The target is mouse NudC domain-containing protein 2.

Target sequence: SAPFEERSGVVPCGTPWGQWYQTLEEVFIEVQVPPGTRAQDIQCGLQSRHVALAVGGREILKGKLFDSTIADEGTWTLEDRKMVRIVLTKTKRDAANCWTSLLESEYAADPWVQDQMQRKLTLERFQKENPGFDFSGAEISGNYTKGGPDFSNLEK

Starting minibinder sequence: MTKKEKVEKRIYEFKVDVDFLLIALEGFSKRHSLEAAREFLKKLIKVYEKYKQRFINDIEEILK

All structures here are computational predictions, and each outcome is calculated from the modelled interface rather than measured.

The first step changes Lys9 to Ile on the binder's first helix and Arg54 to Asn on its second. The variant scores far below the start, which remains the running best. Lys9 hydrogen-bonds to the backbone of target Ala96, and Arg54 forms a salt bridge with target Glu129. Neither replacement can do the same job, but with no reliable model of the new complex, either loss could be responsible.

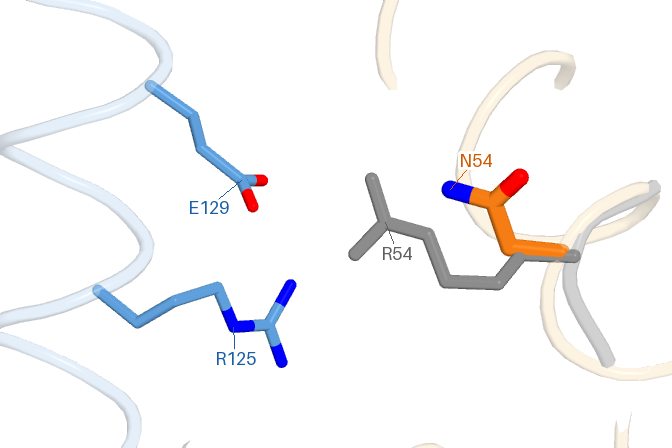
Arg54 to Asn, with the old side chain in gray, the new one in orange, and target Arg125 and Glu129 in blue. The close-ups each come from a single predicted structure, whose polar contacts are dashed; a bond that most other predictions lack is treated as absent in the text.

Next come Asp17 to Trp on the first helix and Leu44 to Asn on the second. Together they are predicted to impair binding greatly, and both are dropped. Asp17 pairs with target Arg125, while Leu44 rests against target Phe133. The variant's placement is uncertain, but removing a charge pair and making a hydrophobic contact polar are both plausible costs.

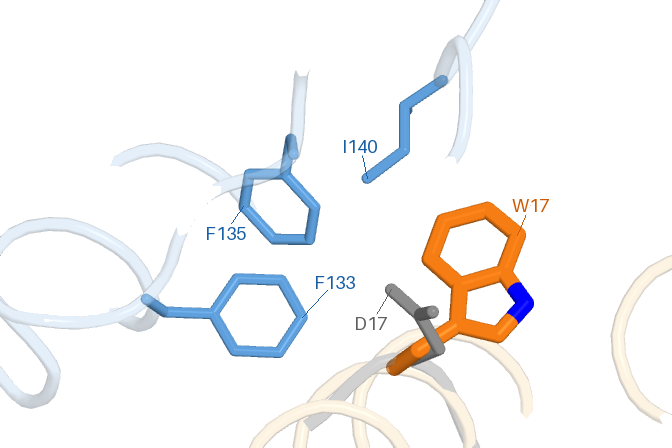
Asp17 to Trp, with the old binder laid onto the new pose, beside target Phe133, Phe135 and Ile140.

Val16 to Lys, on the first helix, is paired with Tyr51 to Val, on the second. This design scores above the start and becomes the running best. Lys16 gives up valine's contact with target Thr122 and only grazes Gln118. Val51 still meets target Phe126 but lacks tyrosine's hydrogen bonds to Glu129 and Asn130. Although binder Phe20 gains target Phe135, the contacts mostly show losses and do not explain the improvement.

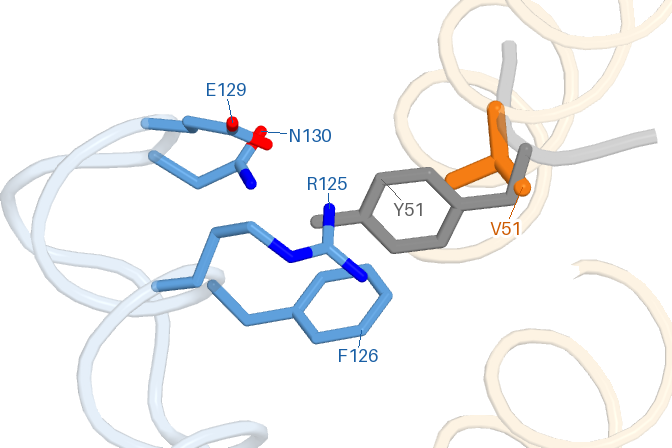
Tyr51 to Val, with target Arg125, Phe126, Glu129 and Asn130.

A single substitution on the first helix, Phe20 to His, scores far below the running best and is discarded. Phe20 nestles among target Thr122, Leu123, Phe126, Phe135 and Ala138. Histidine yields no dependable complex, which suggests that this largely hydrophobic patch accommodates a polar ring poorly.

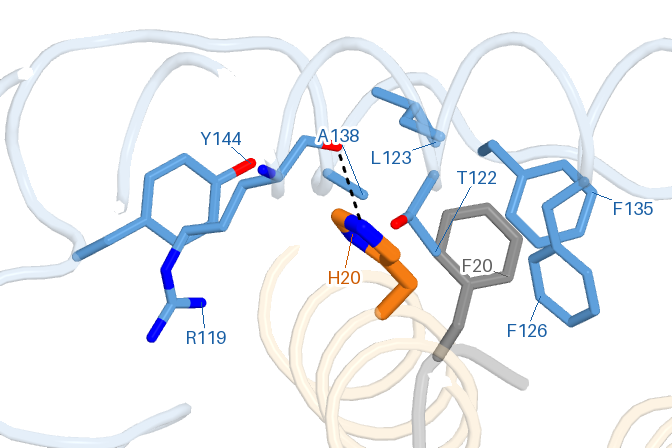
Phe20 to His, with target residues including Thr122, Leu123, Phe126 and Phe135.

The following step combines Asp17 to Glu with Ile23 to Asn, both on the first helix. Predicted binding is severely impaired, so the running best stands. Asp17 touches target Arg125 and Phe126, and Ile23 lies against target Ala138 and Phe151. A longer acid or the lost hydrophobic packing might disturb the fit, but the model is too uncertain to say.

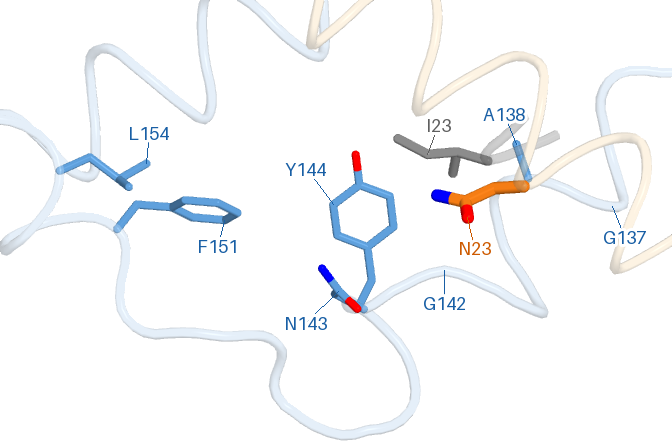
Ile23 to Asn, with target residues including Ala138, Tyr144 and Phe151.

With Lys16 to Gln and Asp19 to Tyr on the first helix, the design scores far below the running best, and neither is kept. Lys16 only brushes target Gln118, and Asp19 has no consistent partner. The variant cannot be placed reliably, and these sparse contacts leave the drop unexplained.

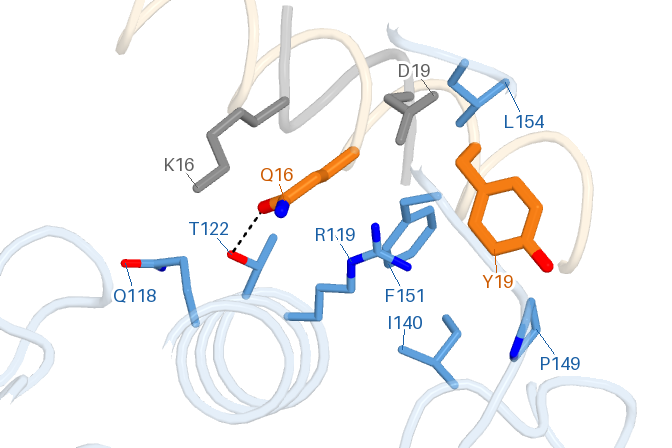
Asp19 to Tyr and Lys16 to Gln, with target residues including Gln118, Arg119 and Phe151.

Farther along that helix, Glu26 to Tyr scores slightly below the running best and is set aside. Glutamate has no settled contact, whereas tyrosine reaches target Pro149 and Phe151. Meanwhile, binder Arg31 loses its hydrogen bond to target Ser136, which may offset the added packing.

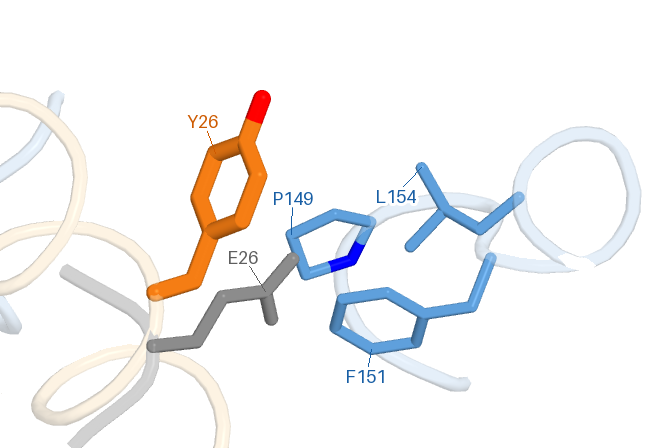
Glu26 to Tyr, with target Pro149, Phe151 and Leu154.

Phe20 to Val and Val51 to Tyr are tried together. They are predicted to improve binding slightly, and both carry forward. Val20 keeps target Thr122, Leu123 and Phe126 but no longer reaches Phe135 or Ala138. The restored Tyr51 hydroxyl again bonds to target Glu129 and Asn130, and binder Lys9 and Tyr12 recover their starting hydrogen bonds. These gains may compensate for the smaller side chain at position 20.

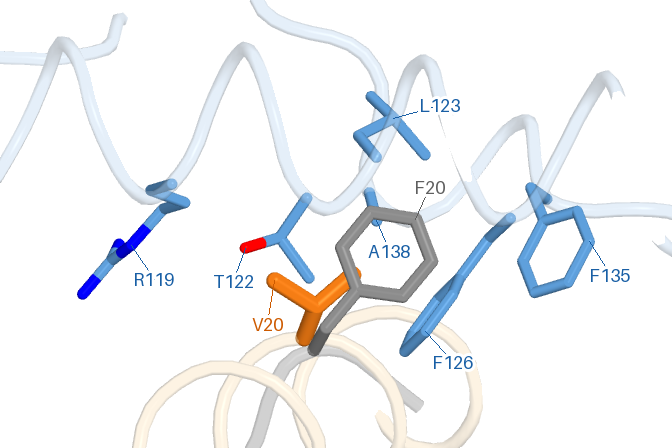
Phe20 to Val, with target residues including Thr122, Leu123, Phe126 and Phe135.

On the second helix, Phe40 to Tyr scores above the running best and is adopted. The ring stays against target Phe133 and Asp134, and the residue now also hydrogen-bonds to the Asp134 backbone. Because this substitution comes alone, the added hydroxyl is the likely cause: it supplies a polar link without sacrificing packing.

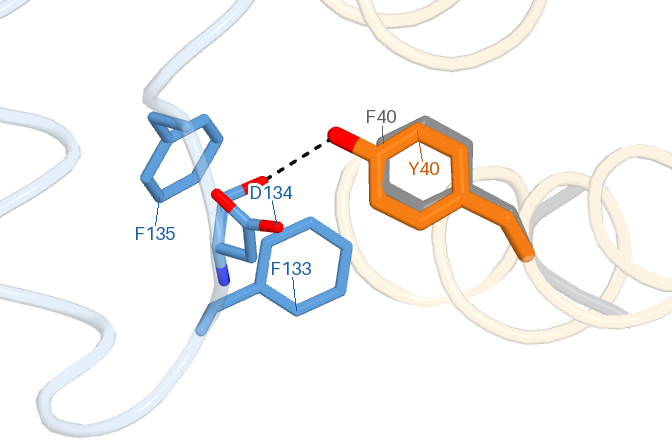
Phe40 to Tyr, with target Phe133, Asp134 and Phe135.

The next step makes Lys16 to Gln and, on the second helix, Lys50 to Gln. It scores about level with the running best, which is retained. Gln16 replaces a salt bridge to target Asp115 with a hydrogen bond and removes a positive charge near target Arg119, effects that may cancel. Gln50 keeps the bond to target Asn130 but loses one to the Glu129 backbone. Tolerance of Gln16 here hints that Tyr19 was the earlier problem, although the surrounding sequence differs.

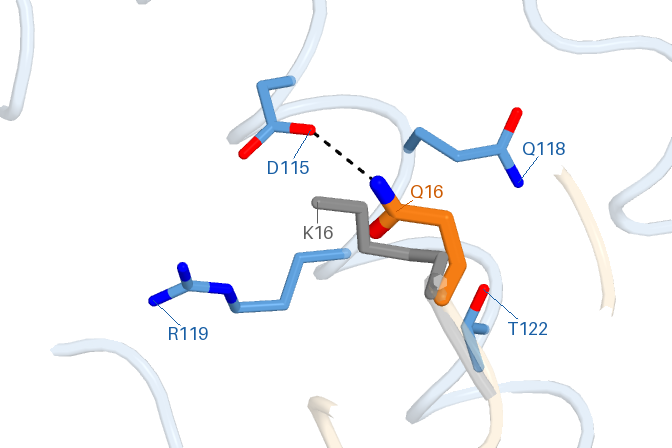
Lys16 to Gln, with target Asp115, Gln118, Arg119 and Thr122.

Lys16 to Val then accompanies Val47 to Phe on the second helix. Predicted binding improves, making this the running best. Val16 fits against target Gln118, Arg119 and Thr122, giving up the Asp115 salt bridge but avoiding lysine's repulsion with Arg119. Phe47 extends valine's contact with target Phe133 to Asn130 and Phe135. Fuller packing probably helps, though neither substitution can be credited alone.

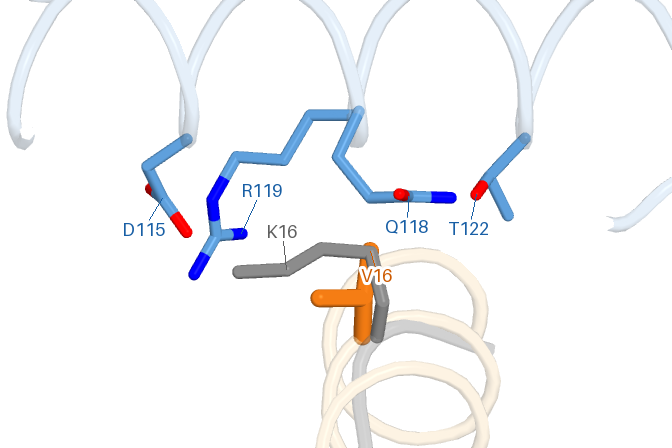
Lys16 to Val, with target Asp115, Gln118, Arg119 and Thr122.

Ile23 to Asn, now by itself, leaves predicted binding essentially unchanged and is not kept. Asparagine preserves the contact with target Ala138 and adds a hydrogen bond to Tyr144. In this design, position 23 apparently does not need a hydrophobic side chain.

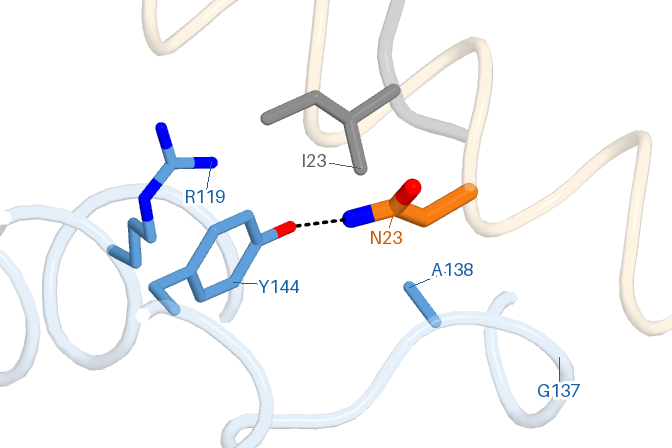
Ile23 to Asn, with target Arg119, Gly137, Ala138 and Tyr144.

Combining Asp17 to Glu with Phe47 to Ile scores about the same as the running best, so neither carries forward. Glu17 maintains the salt bridge to target Arg125 and also touches Thr122. Ile47 holds target Asn130 and Phe133 but loses Phe135. Each substitution preserves the character of its position, acidic or hydrophobic, which may explain the tolerance.

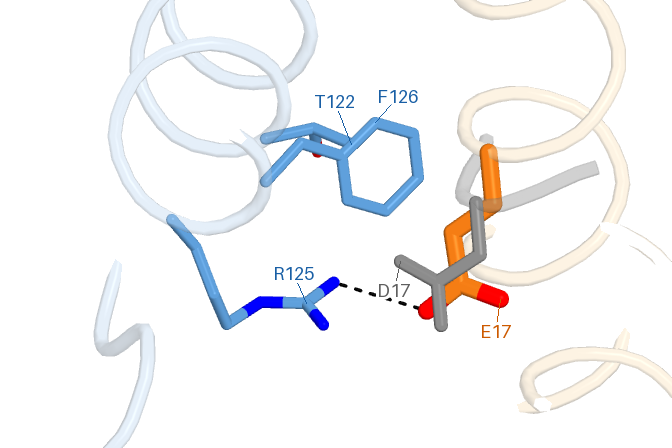
Asp17 to Glu, with target Thr122, Arg125 and Phe126.

Back on the first helix, Glu13 to Leu comes with Val20 to Ile. The pair is predicted to improve binding and enters the running best. Where Glu13 only skims target Gln118, leucine settles against both Gln118 and Ala96. Ile20 retains target Arg119 and Phe126 but loses Thr122 and Leu123. The new packing at position 13 is a plausible source of the gain, though this step does not isolate it.

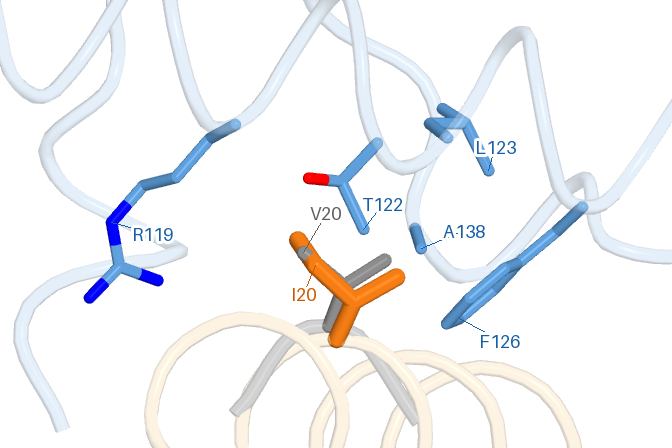
Val20 to Ile, with target residues including Arg119, Thr122, Leu123 and Phe126.

Ile23 to Asn is then paired with Arg54 to Glu. The result scores on a par with the running best, which stays. Asn23 still touches target Ala138. Arg54 attracts target Glu129 while sitting near the like-charged Arg125, and glutamate reverses those relationships. Binder Asp17 loses its bridge to Arg125 as other salt bridges form, so the charge effects may roughly balance.

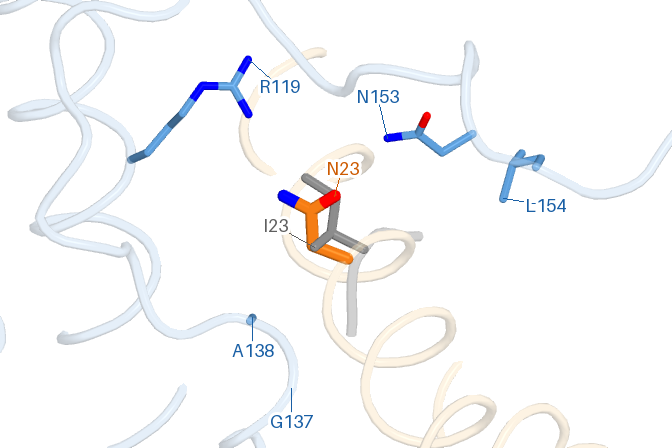
Ile23 to Asn, with target residues including Arg119, Gly137 and Ala138.

The best design overall scores far above the start and differs from it by Glu13 to Leu, Phe20 to Ile, Phe40 to Tyr and Val47 to Phe.

Final sequence: MTKKEKVEKRIYLFKVDVDILLIALEGFSKRHSLEAAREYLKKLIKFYEKYKQRFINDIEEILK

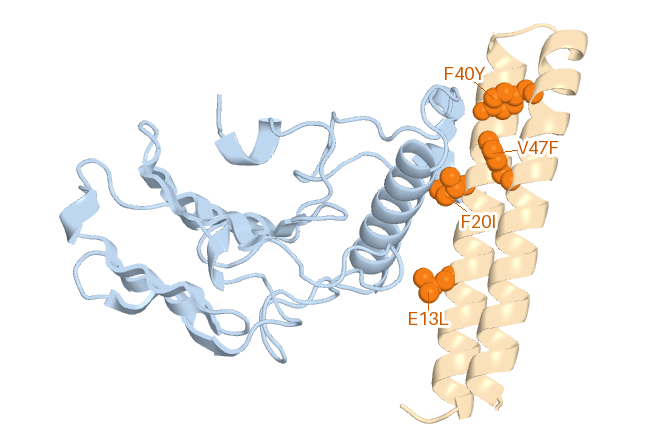
The final complex, with the target in pale blue, the binder in pale orange, and side chains that differ from the start as orange spheres.

The predictions favor a binder that covers target Phe126 and Phe133 with hydrophobic side chains. Binder Ile20, Leu21 and Tyr51 meet Phe126, while Tyr40, Leu44 and Phe47 gather around Phe133. Nonpolar residues at binder positions 13 and 16 extend the packing toward target Gln118.

Around this core, the favored design uses tyrosines at positions 12, 40 and 51 to hydrogen-bond with target Asp115, the Asp134 backbone and Asn130, respectively. Acids at positions 17 and 19 pair with target Arg125 and Arg119. Position 23 accepts Ile or Asn in the later designs, and position 54 appears to tolerate either charge.

The clearest thing to avoid is histidine at position 20. The predictions also disfavor Ile9 with Asn54, Trp17 with Asn44, and Gln16 with Tyr19, each tested as a pair. Glu17 and Asn23 score poorly together early on yet are tolerated separately later, so combining them calls for caution.